User: I have an antibody Fv designed against a conjugal transfer protein. How does it sit on the target?

Target: MEDKQILLDNISKVHTTEMGIDRIKKNLKLNTNDVVEFCKNKILDKNCNIYKQGKNWYCEIDNIKITINSYSYTIITAHLIK

Starting design: VH: QVQLQESGAEVMKPGASVKISCKATGYILLFFAHEWVKQRPGHGLEWIGEIRPFTGTTYYNEKFKGKATFTADTSSNTAYMQLSSLTSEDSAVYYCARGTRQGLYWGQGTTLTVSS VL: DIELTQSPATLSVTPGDSVSLSCRASQSVENLLHWYQQKSHESPRLLIKYATRLESGIPSRFSGSGSGTDFTLSINSVETEDFGMYFCQQNYSDPETFGGGTKLEIK

Structure prediction before any mutation:
Amino acid sequence: MEDKQILLDNISKVHTTEMGIDRIKKNLKLNTNDVVEFCKNKILDKNCNIYKQGKNWYCEIDNIKITINSYSYTIITAHLIK
Amino acid sequence: QVQLQESGAEVMKPGASVKISCKATGYILLFFAHEWVKQRPGHGLEWIGEIRPFTGTTYYNEKFKGKATFTADTSSNTAYMQLSSLTSEDSAVYYCARGTRQGLYWGQGTTLTVSS
Amino acid sequence: DIELTQSPATLSVTPGDSVSLSCRASQSVENLLHWYQQKSHESPRLLIKYATRLESGIPSRFSGSGSGTDFTLSINSVETEDFGMYFCQQNYSDPETFGGGTKLEIK
Repeated sequence: MEDKQILLDNISKVHTTEMGIDRIKKNLKLNTNDVVEFCKNKILDKNCNIYKQGKNWYCEIDNIKITINSYSYTIITAHLIK
Repeated sequence: QVQLQESGAEVMKPGASVKISCKATGYILLFFAHEWVKQRPGHGLEWIGEIRPFTGTTYYNEKFKGKATFTADTSSNTAYMQLSSLTSEDSAVYYCARGTRQGLYWGQGTTLTVSS
Repeated sequence: DIELTQSPATLSVTPGDSVSLSCRASQSVENLLHWYQQKSHESPRLLIKYATRLESGIPSRFSGSGSGTDFTLSINSVETEDFGMYFCQQNYSDPETFGGGTKLEIK
């Protein structure tokens, strides 16, 4: 099974901390607290480039980079590229 | 429940323009790509293209460049497709769809009839 | 463009029969192939996603198999509400493309 398929098959486990919600909302300039659902749905976008480096998944889509710990499925951060 | 509601059927004259709306209910437009598909007998289903409302980025099938223009209004949770310079070849059912890696969830379709 | 070829064009069956519908891609689409049912005067309905995964709310008599270039939709014990058109779709490469469809009709 490809590394990206492991994340996609386990997308329901993706979560973040309360401080992570605030950081992601600010970083992505979102008007909603549903930042985990936003990130999950961006990861599921057909154009999302998903790769693993070290302990983390990296997901790049729509000028966004999402970083997820591969053991806990915790969104560490998400930010705009450029 | 998740729904895409398209504007109603249109009868138009050649040379006119039309704007078809696709209102999303039960989900946030910003989260997804929105795709447009043309269906008419003898031509099957044709992907027109898509819009990603978060960036406003659009992708068009080369066949429809110059014909179709996509926009999105996140405040009204609605995607739009404008078709310009209408001809009888544009008579079709037009679907909007929410797209992910997991395939398409379709609106009810908008029938467009272009007649002189 | 990736061409999707569906066969047969028409399947005539009696309710209770089991059937298989084929979709062949002109190049690999990995598992990014999806199956839809379209009844007369309705929009398409998603049946199978990622070639093999049953969509929520779809009866278990539907199943999908295959990867890469060769894909199959199977219906175990066809019911009267199953008659209609069936399309495959790839979203692996732009432009997205659809098969020409298989009509499932009553014998």

Expert: Every structure and binding effect here is computed, not measured. H: and L: mark the binder's heavy and light chains, unprefixed residues are the target's, and numbering is sequential along each chain.

CDR-H1 and CDR-H2 gather around helical Phe38, while CDR-H3 lies against Leu44. In the next loop, Asp45 pairs with H:Arg52, and Lys46 with H:Glu50, L:Asp94 and L:Glu96. Elsewhere, L:Arg53 pairs with Asp9.

User: I'm thinking about H:R52K. Is it worth it?

Expert: Not for binding; little change is expected. In CDR-H2, H:Arg52 forms a salt bridge with Asp45 and rests against Asn47 and Asp62. Lysine pairs with both aspartates and hydrogen-bonds to Asn47, though H:Arg101 loses its packing against Asp45. Either cation seems to suit this acidic patch. The starting design remains the parent, the best so far, on which each mutant is built.

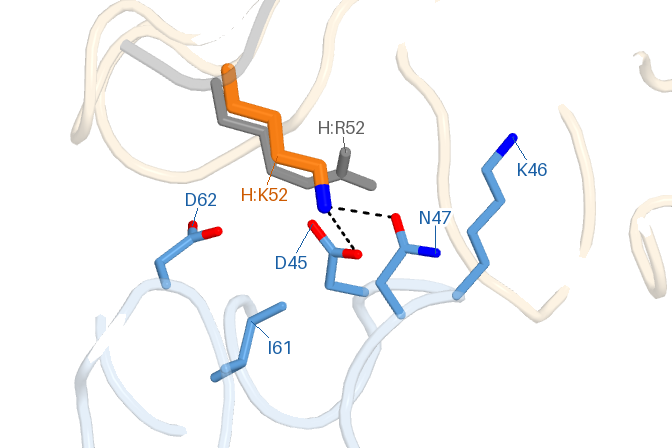
H:R52K near Asp45, Asn47 and Asp62, with the old side chain gray, the new one orange and target residues blue. Dashes in these pictures mark polar contacts in a single prediction; some don't hold up in repeat predictions, and the text doesn't count them.

User: True or false: compared with the parent, H:R101W changes binding very little.

Expert: False; predicted binding deteriorates sharply. From CDR-H3, H:Arg101 lies against Leu8, Leu44, Asp45 and Lys46 and hydrogen-bonds to the backbone of Ile43, Asp45 and Cys48. The mutant has no reliable pose. A rigid indole probably cannot replace arginine's reach and array of hydrogen-bond donors.

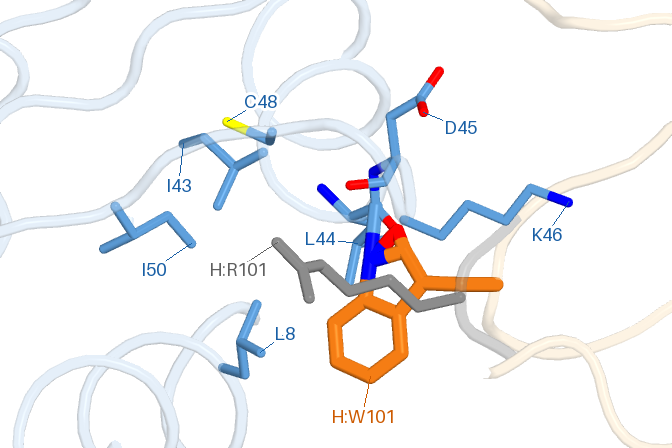
H:R101W with Leu8, Ile43, Leu44, Asp45, Lys46 and Cys48.

User: Does L:E96A retain, exceed or fall short of the parent's binding?

Expert: It falls far short in the prediction. Alanine removes the carboxylate through which this CDR-L3 residue pairs with Lys46, and no dependable complex emerges. The lysine's other acidic partners apparently cannot compensate.

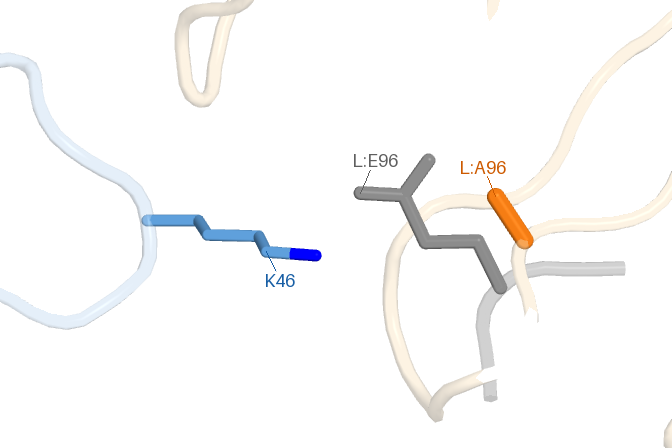
L:E96A beside Lys46.

User: Does the H:F31Y mutant lose affinity?

Expert: Yes, a large loss is predicted. H:Phe31 in CDR-H1 nestles against Thr32, Asp34, Glu37 and Phe38. With tyrosine, the binder's placement becomes uncertain. The added hydroxyl may lack room, or be costly to bury.

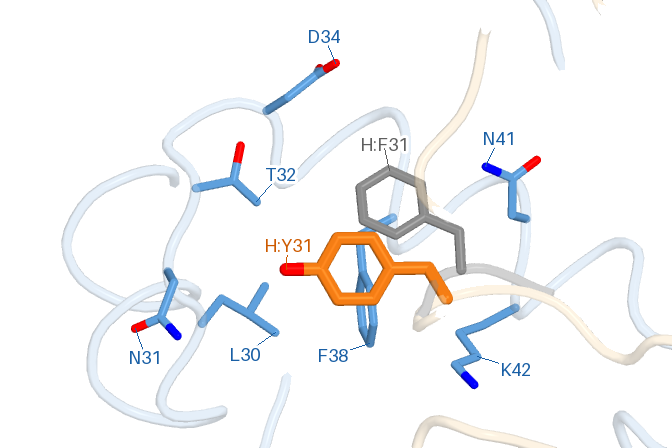
H:F31Y among Thr32, Asp34, Phe38 and Asn41.

User: What about H:F31V? Is that worth making?

Expert: Probably not; binding is predicted to fall steeply, with no trustworthy pose. Valine is hydrophobic but short, and likely cannot cover the surface that the phenyl ring does.

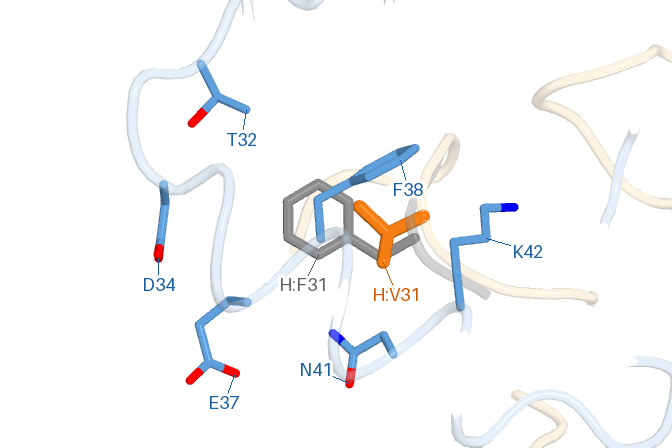
H:F31V with Thr32, Asp34, Glu37 and Phe38.

User: True or false: H:F31L makes little difference to binding.

Expert: False; computed binding is much weaker, and the pose is again unresolved. Leucine is longer than valine but has no flat face to offer Phe38 and its neighbours. Together, these mutants suggest that the site wants phenylalanine's particular shape. H:Phe31 stays.

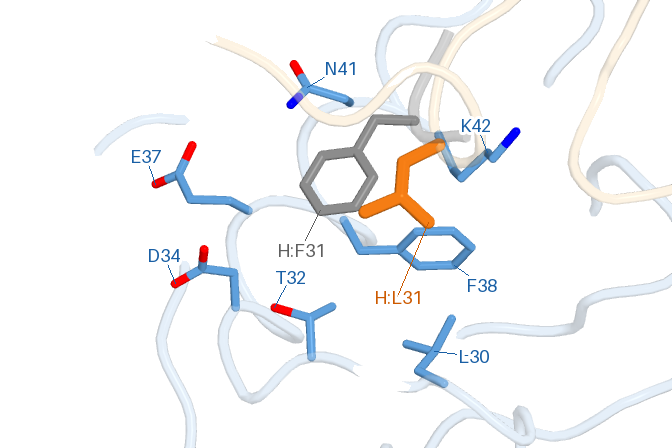
H:F31L laid onto the parent's pose, near Thr32, Asp34, Glu37 and Phe38.

User: Does L:D94E match the parent, beat it or fall short?

Expert: It is predicted to fall short. L:Asp94 in CDR-L3 forms a salt bridge with Lys46. Glutamate keeps the charge, yet the mutant cannot be placed with confidence. Its extra methylene may put the carboxylate out of position.

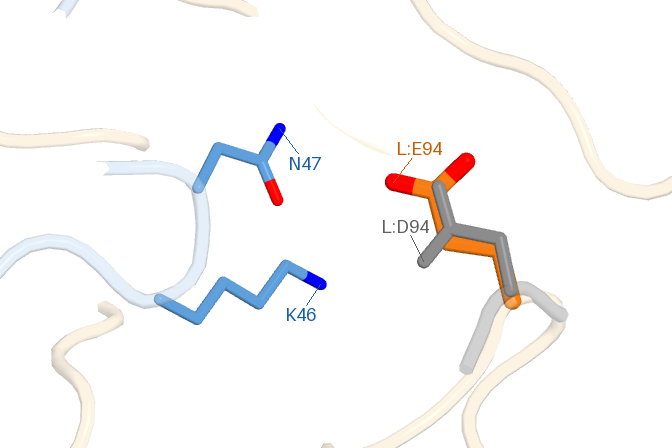
L:D94E near Lys46 and Asn47.

User: Does H:L30F cost affinity?

Expert: Yes, a great deal, by the prediction. H:Leu30 in CDR-H1 leans on Phe38, and its backbone hydrogen-bonds to Lys42. The mutant has no convincing pose, perhaps because a ring is too bulky here.

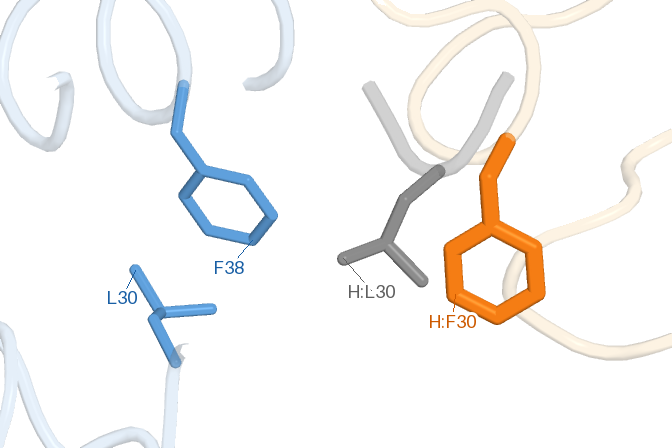
H:L30F beside the target's Leu30 and Phe38.

User: Would L:D94L be worthwhile?

Expert: Probably not; weaker binding is expected. Leucine is branched like aspartate but cannot form the salt bridge to Lys46, and the pose is uncertain. Taken with the glutamate mutant, this suggests that both charge and length matter.

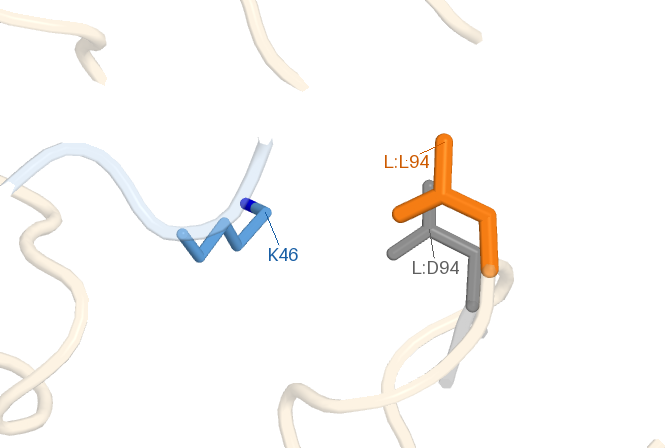
L:D94L beside Lys46.

User: True or false: H:F54A leaves binding about where it is.

Expert: False; modelled binding drops heavily. H:Phe54 in CDR-H2 sits against Phe38, Lys42, Ile64 and Leu80, a largely hydrophobic pocket between helix and strands. No reliable complex is found with alanine, which presumably leaves that pocket empty.

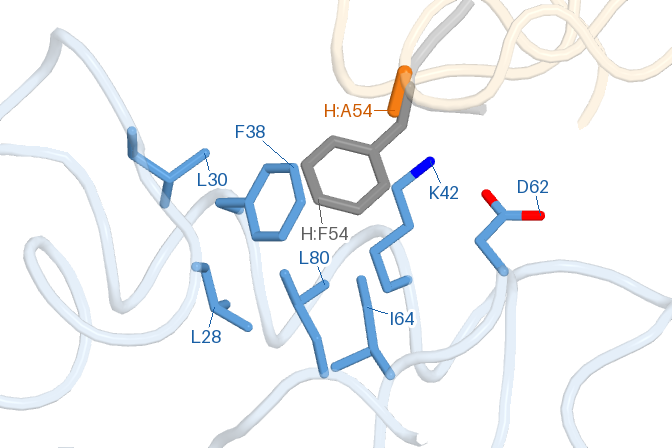
H:F54A laid onto the parent's pose, with Phe38, Lys42, Ile64 and Leu80.

User: Where does H:A33T stand: level with the parent, above or below?

Expert: About level in predicted binding. H:Ala33 in CDR-H1 only grazes Asp45, whereas threonine hydrogen-bonds to it. H:Glu50 also gains a hydrogen bond to Asn47, but H:Arg52 loses its salt bridge with Asp45. The changes may cancel out, and the mutation is not carried forward.

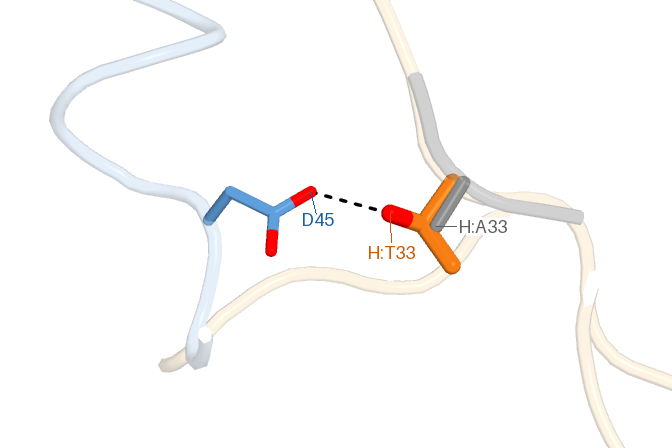
H:A33T beside Asp45.

User: Does the L:N91D mutant lose affinity?

Expert: Yes, predicted affinity falls sharply, and no firm pose emerges. L:Asn91 in CDR-L3 just brushes Lys46. That lysine already has acidic partners, so another carboxylate may repel them more than it attracts the target.

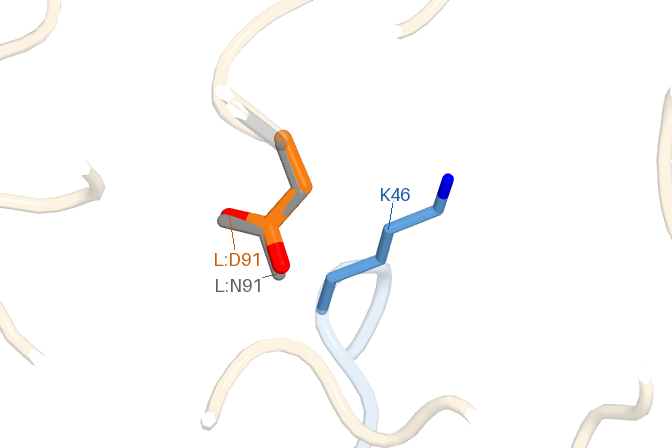
L:N91D laid onto the parent's pose, near Lys46.

User: I'm considering H:G56R. Is it worth it?

Expert: Probably not; a large drop in binding is predicted, with no dependable pose. H:Gly56 makes no consistent contact with the target, so contacts do not explain this. Glycine may allow a backbone turn that CDR-H2 needs.

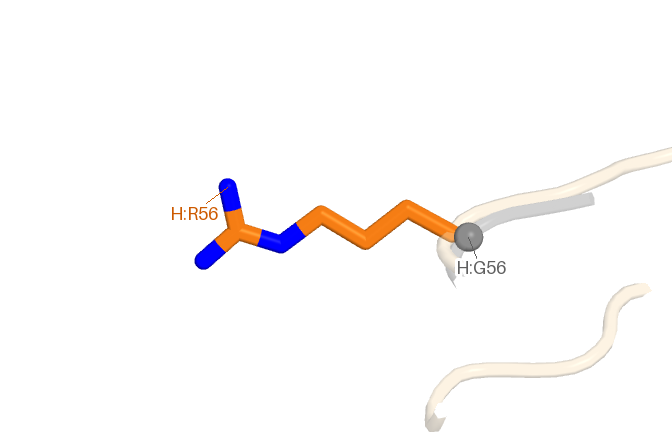
H:G56R, with no target residue close enough to be drawn.

User: True or false: H:F54Y hardly changes binding.

Expert: False; predicted binding improves greatly. The ring stays against Phe38, Ile64 and Leu80, trades Lys42 for Asp62, and the residue gains a hydrogen bond to the backbone of Leu28. H:Arg52 also settles against Asp45. Tyrosine seems to keep the pocket filled, as alanine cannot, while its hydroxyl finds a partner. This mutant becomes the parent.

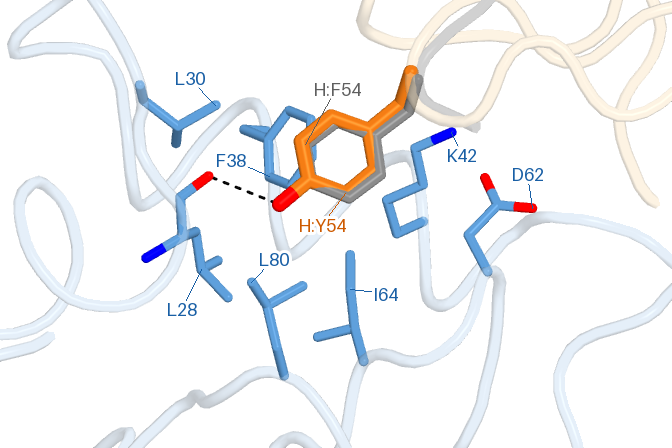
H:F54Y among Leu28, Phe38, Asp62, Ile64 and Leu80.

User: Does H:R52Y retain, exceed or fall short of the new parent's binding?

Expert: It is predicted to fall far short. Tyrosine gives up the salt bridge with Asp45 and puts a neutral ring where arginine meets Asn47 and Asp62, and the pose becomes unreliable. Since lysine is tolerated in the earlier parent, a flexible cation seems to be what counts.

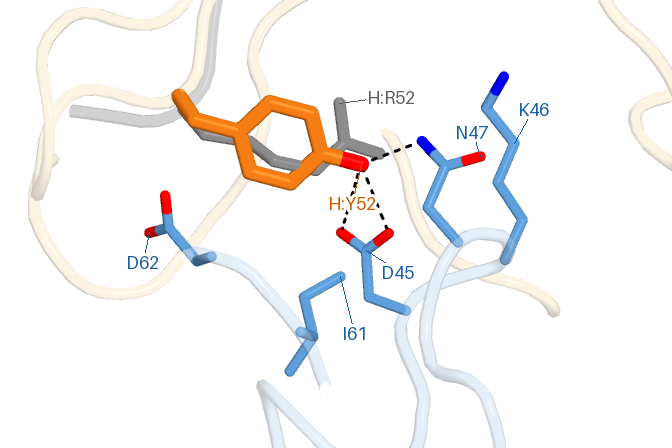
H:R52Y near Asp45, Asn47 and Asp62.

User: Does H:Q102E lose affinity?

Expert: No, it is predicted to gain affinity. Glutamine and glutamate at this CDR-H3 position both only skim Leu44, so direct contacts do not account for the gain. The charge might help steady the loop beside H:Arg101, but that is conjecture. The parent now carries H:F54Y and H:Q102E.

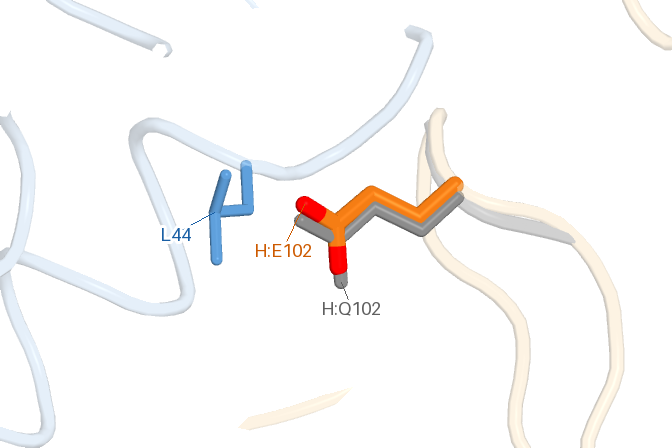
H:Q102E beside Leu44.

User: Is H:L30Y worth adding?

Expert: Probably not; binding is predicted to fall a long way. Leucine rests on Phe38, but tyrosine keeps no lasting target contact. H:Tyr54 picks up Lys42 and H:Glu102 settles against Leu44, yet H:Tyr54 loses Leu80, and H:Arg52 loses its packing against Asp45 and Asp62 while nearing the like-charged Lys46. As with phenylalanine, a ring here seems to fit poorly.

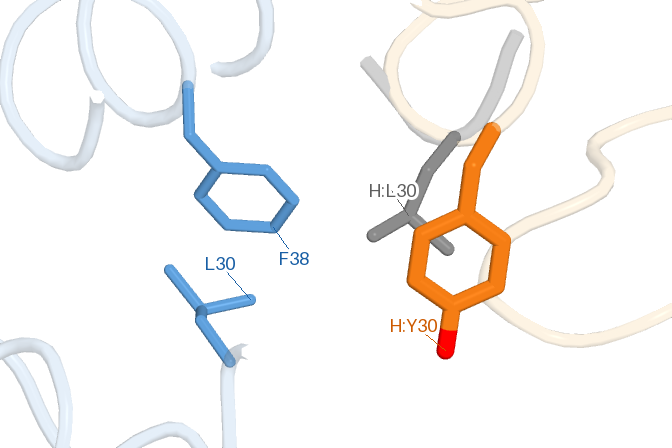
H:L30Y near the target's Leu30 and Phe38.

User: Which design comes out best overall?

Expert: The one carrying H:F54Y and H:Q102E. Its predicted binding is far better than the starting design's, and its interface is modelled with confidence.

Final design: VH: QVQLQESGAEVMKPGASVKISCKATGYILLFFAHEWVKQRPGHGLEWIGEIRPYTGTTYYNEKFKGKATFTADTSSNTAYMQLSSLTSEDSAVYYCARGTREGLYWGQGTTLTVSS VL: DIELTQSPATLSVTPGDSVSLSCRASQSVENLLHWYQQKSHESPRLLIKYATRLESGIPSRFSGSGSGTDFTLSINSVETEDFGMYFCQQNYSDPETFGGGTKLEIK

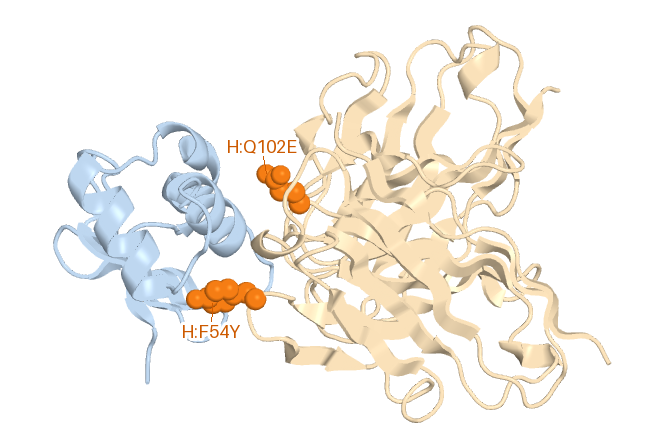
The whole final complex, with the target pale blue, the binder pale orange and the side chains that differ from the start as orange spheres.

User: So what does this target want from a binder?

Expert: Around Phe38, the predictions favor closely fitted side chains: leucine at H:30, phenylalanine at H:31, and tyrosine at H:54, filling the pocket by Ile64 and Leu80 and reaching the Leu28 backbone. A hydroxyl appears useful where it has such a partner, and the same addition at H:31 is heavily penalized.

Along the loop after Leu44, they favor arginine or lysine at H:52 facing Asp45, arginine at H:101 bonding to the target's backbone, and L:Asp94 and L:Glu96 holding Lys46 alongside H:Glu50, which is itself untested. They also prefer glutamate at H:102, for unclear reasons.

They argue against rings at H:30, H:52 or H:101, smaller side chains at H:31 or H:54, lengthening L:Asp94, removing either CDR-L3 charge, adding an acid at L:91, and putting arginine in place of H:Gly56.